Q: The target is an FeS cluster biogenesis domain-containing protein from Bacillaceae, with this sequence: MTIKIDQNAFKWFEQEFDTPKPFHIRLYPQYAGFGDKNKGYSLAFSLEAPAIAAEQQEIDGITFFVEANDTWFFDETDVELKLSDTSGEIFANYIEHN

The starting design is a 90-residue minibinder: SRSELDKILFEEASQEADALADRLQAIVDNDSLSPEEQEALLKAEYARQMAEVKAEYESGASESRFQEILQLVFARFQRALRKLRAKVAQ

Structure prediction before any mutation:
């Protein structure tokens, strides 16, 4: 899997996490009671250092990563983070491998 | 158009979701609670808000709009959790 971050989504992360670069953002599944994907889980974000990262993407001092224990949520998809024009919140677009 | 109507309805629901976010912020700002109590109350308030939104919009909204509202409520809950955890880490 790969992690892609749209330009406007990246600016959102710079503003949302008011901390000096460099820093790390964990992408992880959180139980939500509704779902982007499997079993009512949706994507969440946390400011924390990697323990055992399975995938990483660094952009301009921010490292976005997925922990090895969380790869089940993404299956055979790539994830693209985008900013909603209507809500102003991040949403994920999951792109199937072929 | 159908797309324009859906946007107007989403903006109205977004104002409601912003008011719900204020309830979450009040829990984060409550200095008389321990961080563990604050997190438990945030989870309980999120469950209450999800139940309210599902009851209000289940029969009246398109499926895609309903999902957008749920995602917004979830995002506001996650933001409150991040604020709480940042305070504890400092």
């Amino acid at each position: 899997m790969t992690i892609k971050i749209d330009q406007n989504a990246f600016k959102w992360f710079e503003q949302e996490f008011d901390t000096p670069k460099p820093f790390h953002i964990r992408l992880y599944p959180q139980y939500a009671g509704f779902g982007d994907k499997n079993k009512g889980y949706s994507l969440a974000f946390s400011l924390e250092a990697p323990a055992i990262a399975a995938e990483q993407q660094e952009i301009d001092g921010i490292t976005f990563f997925v922990e090895a224990n969380d790869t089940w949520f993404f299956d055979e998809t790539d994830v693209e983070l985008k900013l909603s024009d209507t809500s102003g919140e991040i949403f994920a677009n999951y792109i199937e491998h072929n | 158009s159908r797309s324009e109507l859906d946007k107007i309805l989403f903006e109205e629901a977004s104002q409601e979701a912003d008011a719900l976010a204020d309830r979450l912020q009040a829990i984060v700002d409550n200095d008389s609670l321990s961080p563990e109590e604050q997190e438990a109350l945030l989870k309980a308030e999120y469950a209450r808000q999800m139940a309210e939104v599902k009851a209000e919009y289940e029969s009246g909204a398109s499926e895609s709009r309903f999902q957008e509202i749920l995602q917004l409520v979830f995002a506001r809950f996650q933001r409150a959790l991040r604020k709480l955890r940042a305070k504890v880490a400092q």

Where do the two meet?

A: Every structure and binding effect described here is computed, and none is measured. The site spans target strand residues such as Y28, Q30 and E89, loop residues A32 to F34, T86 and S87, and E16 on a helix. The binder makes most of its contacts through helix 3, with support from F10 on helix 1 and Y46, M50 and K54 on helix 2. Each variant is compared with the working design, meaning the best so far.

Q: Is F10N/K54D/R79Y likely to strengthen binding?

A: No, it is predicted to weaken it greatly, leaving no reliable pose. Binder F10 ordinarily rests against target T86 and S87, K54 hydrogen-bonds to the backbone of target G33, and R79 forms salt bridges with target E16 and E89. Losing positive charge near those glutamates may hurt, but the replacements cannot be judged separately.

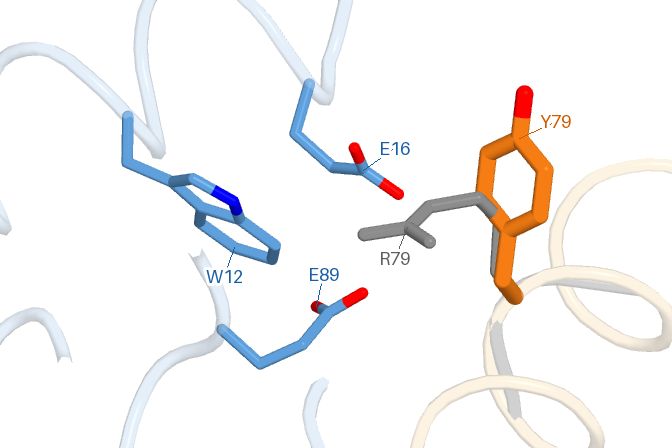
R79Y is laid onto the earlier pose, with the old side chain gray, the new one orange and target W12, E16 and E89 blue. Only one of the repeated predictions is pictured each time, with dashes for its possible hydrogen bonds; the description keeps to bonds found in a majority of the models.

Q: Does Q71F weaken or strengthen the binder's grip?

A: Neither, the predicted grip is essentially unchanged. On helix 3, the glutamine lies against target F34, whereas the phenylalanine meets target E89 and F91, apparently an even trade.

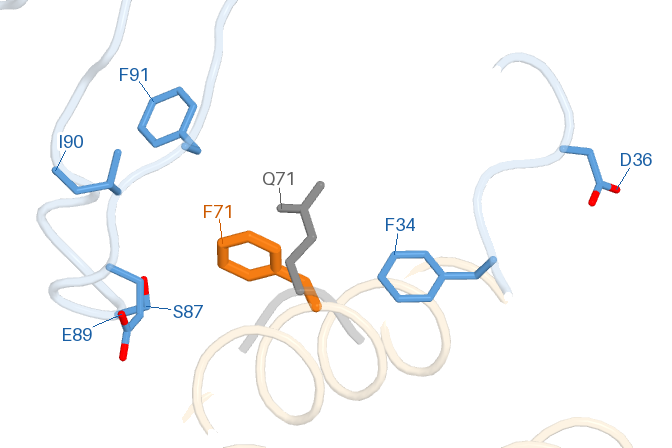
Q71F is shown with target F34, E89 and F91.

Q: Does Q15R retain, exceed or fall short of the working design's binding?

A: It is predicted to retain it. Neither side chain at this helix 1 position makes lasting contact with the target. Binder R85 gains a hydrogen bond to target Y28, without evident benefit.

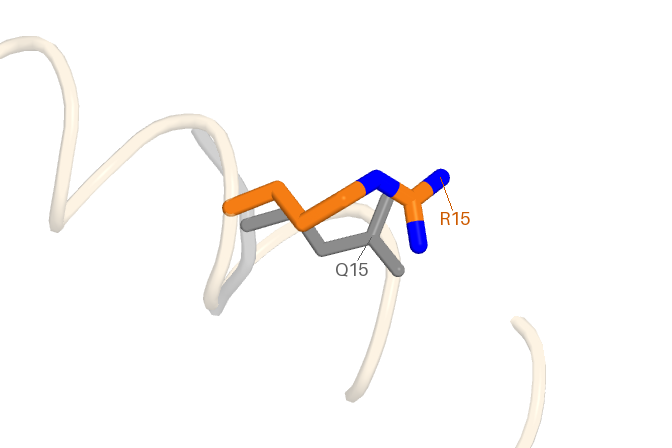
Q15R is shown with no target residue near enough to draw.

Q: Is F74Y likely to improve binding?

A: No, it is predicted to be neutral. This helix 3 ring sits among target Q30, A32, F34 and S42. Tyrosine gives up the Q30 contact and hydrogen-bonds to the backbone of target S42 and L43. The cost of taking its hydroxyl out of water may cancel that gain.

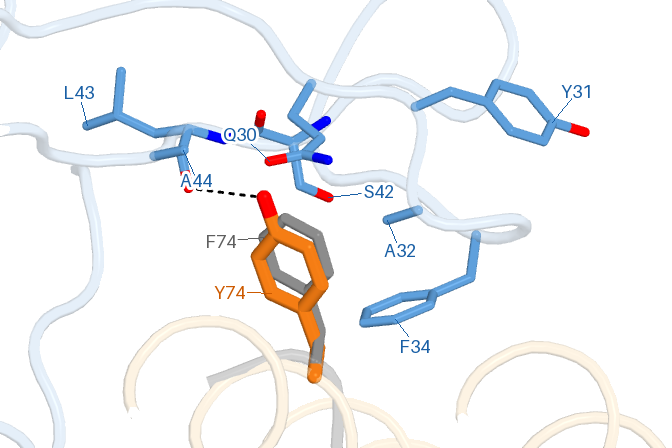
F74Y is shown with target Q30, A32, F34, S42 and L43.

Q: Does F10Y/R79Y/R82N loosen or tighten the grip?

A: It loosens the predicted grip greatly, and no dependable pose emerges. Binder R82, on helix 3, normally pairs with target E16 and lies against target F17. This variant removes both arginines that reach E16, but it also alters binder F10, so the blame cannot be assigned.

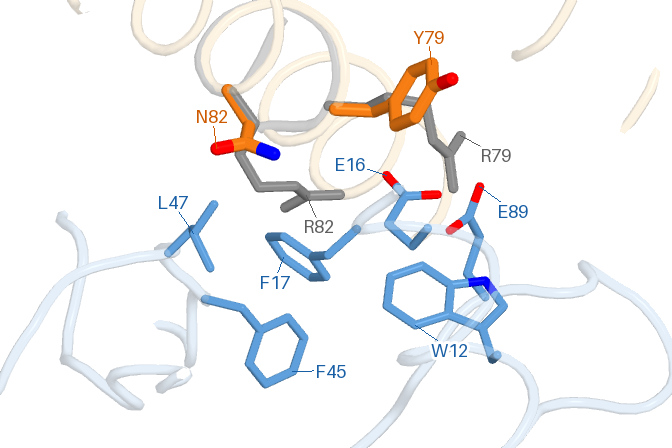
R79Y and R82N are laid onto the earlier pose near target E16, F17 and E89.

Q: How does Y46M/M50F/R82W compare with the working design?

A: Its computed binding falls far short, with no trustworthy placement. Binder Y46 normally contacts target A32 and hydrogen-bonds to its backbone, while M50 leans on target F34. Methionine lacks tyrosine's hydroxyl, phenylalanine is stiffer than methionine, and tryptophan cannot form a salt bridge with target E16. Any of these could contribute.

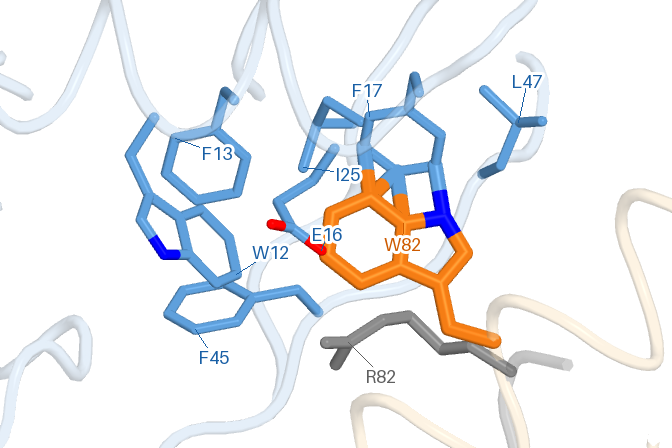
R82W is shown with target W12, E16, F17 and F45.

Q: Is Q67S/F74S/R82M likely to strengthen binding?

A: No, predicted binding is far weaker, and the pose is uncertain. On helix 3, Q67 only grazes target F34, so losing the F74 ring or the R82 charge seems the likelier cause, though neither is isolated.

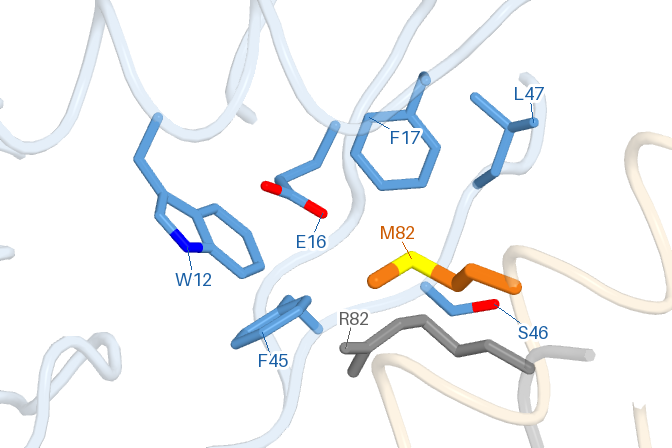
R82M is shown with target E16, F17 and F45.

Q: What does R76D do to the grip?

A: It weakens the predicted grip sharply, leaving no reliable pose. Binder R76, on helix 3, forms a salt bridge with target E89. Aspartate reverses the charge, probably turning attraction into repulsion.

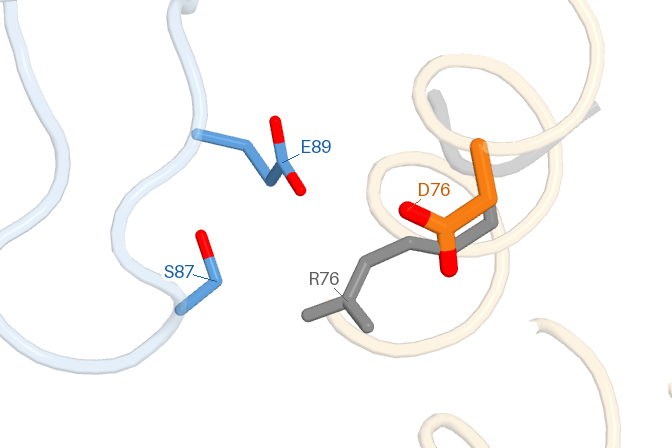
R76D is laid onto the earlier pose beside target S87 and E89.

Q: Does L70Y match, exceed or trail the working design?

A: It matches it in predicted binding. Both side chains reach from helix 3 to target F34, suggesting room for a ring but no reward for one.

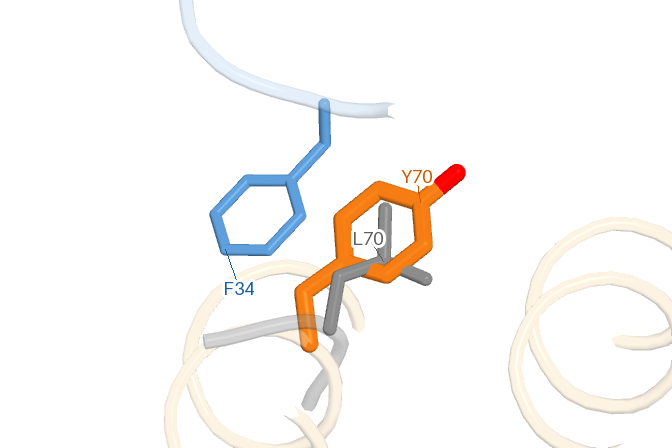
L70Y is shown with target F34.

Q: Is Q71I likely to strengthen binding?

A: No, the expected effect is neutral. Isoleucine only brushes target F34, where glutamine makes fuller contact, so that contact seems to matter little. The starting sequence remains the working design.

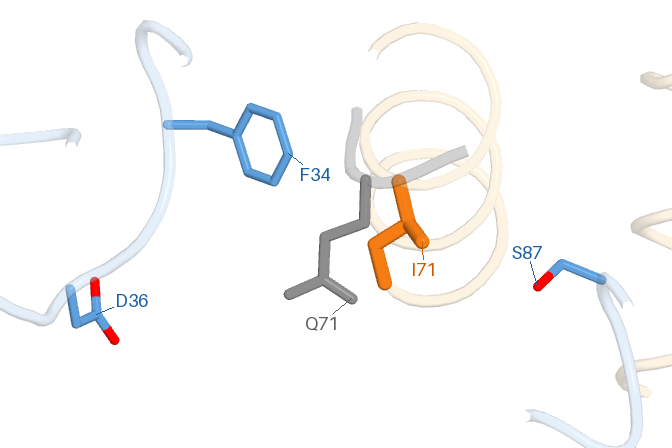
Q71I is shown with target F34, D36 and S87.

Q: Does N30D/R65M/Q78G weaken or strengthen the grip?

A: It strengthens the predicted grip greatly, and all three replacements enter the working design. Binder position 30, in a loop, has no lasting target contact either way. On helix 3, M65 gains a glancing contact with target T86, while G78 gives up glutamine's hydrogen bond to target Y28 and its contact with target A44.

Elsewhere, binder E68 now hydrogen-bonds to target S84 and rests on target T86, and binder F77 meets target Q30. Removing a side chain may let the helix settle differently, but no single replacement can take the credit.

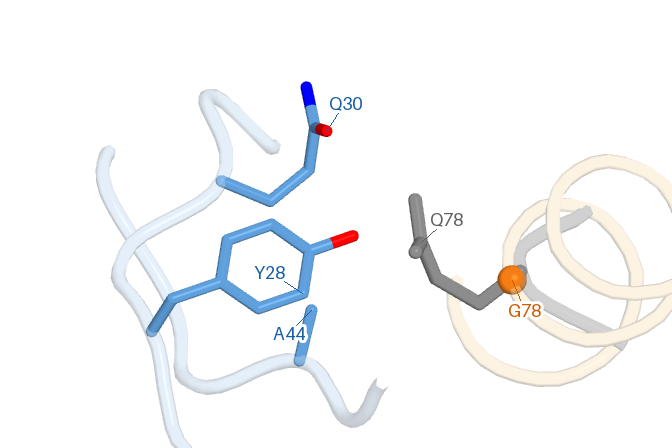
Q78G is shown with target Y28, Q30 and A44.

Q: Does F10Y alone retain, exceed or fall short of this new working design's binding?

A: It falls far short in the prediction, with no dependable pose. The phenylalanine lies against target T86 and S87, and tyrosine adds only a hydroxyl, so the spot may be too tight for it or offer it no partner.

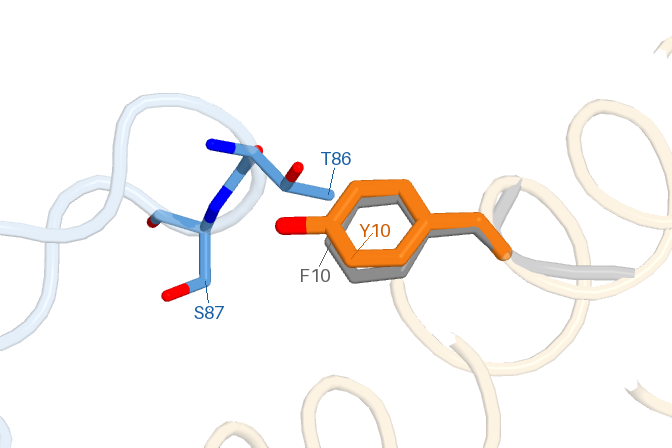
F10Y is laid onto the earlier pose beside target T86 and S87.

Q: Is D30N/S32D/Q71H likely to improve binding?

A: No, predicted binding drops steeply, and the binder cannot be placed reliably. Its loop positions 30 and 32 make no lasting target contact, whereas Q71 in the current working design hydrogen-bonds to the backbone of target I90. That makes histidine the main suspect, although this variant does not isolate it.

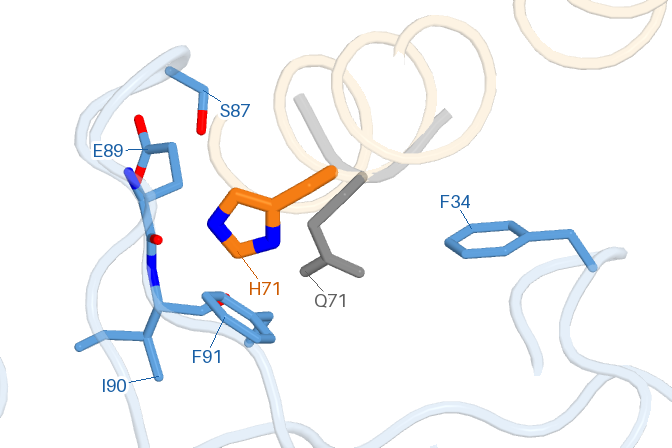
Q71H is laid onto the earlier pose near target F34, I90 and F91.

Q: Does L81S loosen or tighten the grip?

A: It loosens the modelled grip greatly. The leucine, on helix 3, only skims target Y28 and Q30, and serine holds no contact, yet the pose shifts. Binder F10 leaves target T86 and S87, and Y46 loses its hydrogen bond to target A32. New contacts from binder M50 to target A32, and from binder V53 and K54 to target F34, do not compensate. Leucine may brace the helices in their binding arrangement.

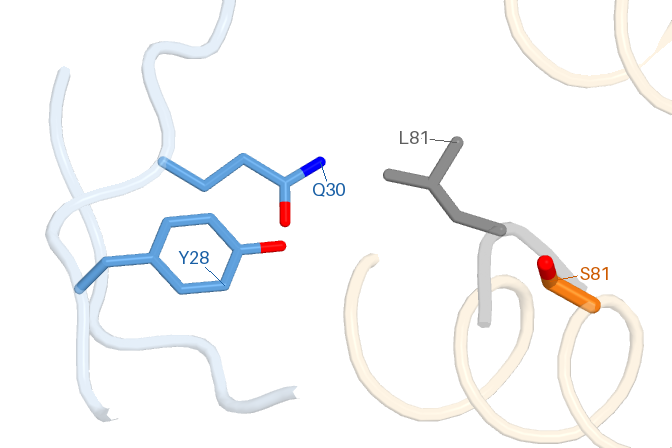
L81S is shown with target Y28 and Q30.

Q: Does Q71N match, exceed or trail the working design?

A: It exceeds it in predicted binding and is carried forward. Both amides hydrogen-bond to the backbone of target I90, so the contacts alone do not explain the gain. The shorter asparagine may give up less freedom in making that bond.

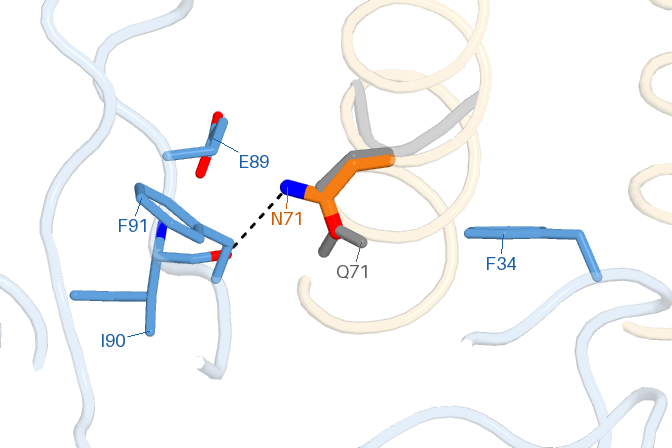
Q71N is shown with target F34, E89, I90 and F91.

Q: Is N71H likely to strengthen binding?

A: No, it is expected to weaken it greatly, with no convincing pose. Here histidine is the only replacement, which supports the earlier suspicion. It may fit poorly against the backbone of target I90, where asparagine bonds. Bulk alone is a doubtful explanation, since the starting design tolerates phenylalanine here.

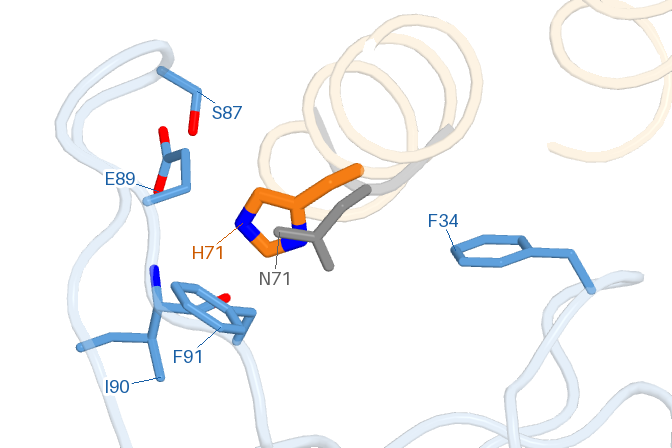
N71H is laid onto the earlier pose near target E89, I90 and F91.

Q: What does A51D/N71I/F77L do to the grip?

A: The predicted grip stays about the same, so the working design stands. Position 51, on helix 2, has no lasting target contact either way. I71 trades the bond to target I90 for contact with target F91, and L77 only grazes target Q30. Binder L72 and R82 gain contacts with target S87 and F45, respectively, perhaps offsetting the losses.

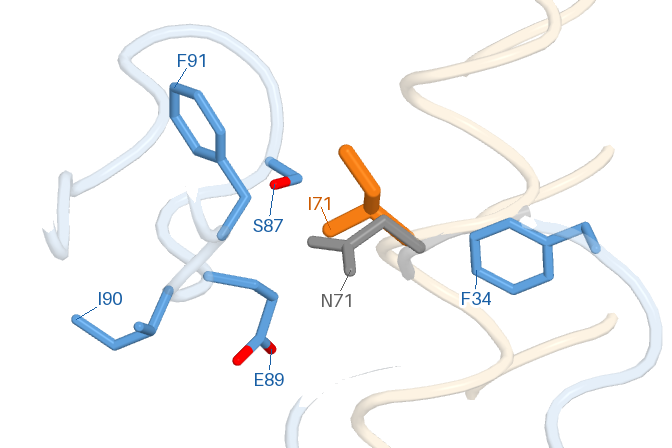
N71I is shown with target S87, I90 and F91.

Q: Which design ranks best overall?

A: The one carrying N30D/R65M/Q71N/Q78G, which is predicted to bind far better than the start and has a confidently modelled interface: SRSELDKILFEEASQEADALADRLQAIVDDDSLSPEEQEALLKAEYARQMAEVKAEYESGASESMFQEILNLVFARFGRALRKLRAKVAQ

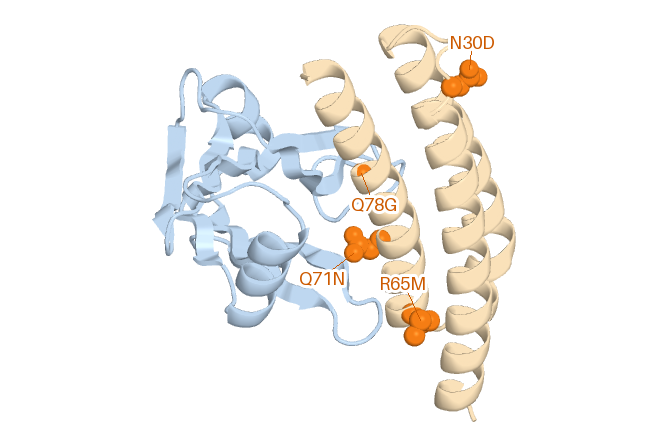
The final complex shows the target in pale blue and the binder in pale orange, with side chains that differ from the start as orange spheres.

Q: What does this target want from a binder?

A: The predictions favor positive side chains at binder positions 76, 79 and 82, facing target E16 and E89, with the clearest evidence for R76. They favor phenylalanine at 10 against target T86 and S87, leucine at 81, and asparagine at 71 beside the backbone of target I90, although nonpolar residues at 71 are tolerated in some settings.

Around target A32 and F34, the favored surface is aromatic or nonpolar: binder Y46, M50, L70 and F74, with tyrosine acceptable at 70 or 74. Binder K54, E68 and R85 add hydrogen bonds, while D30, M65 and G78 are supported only as a set.

The predictions argue against aspartate at 76, tyrosine at 10, histidine at 71, serine at 81, and combinations that strip away the interface arginines.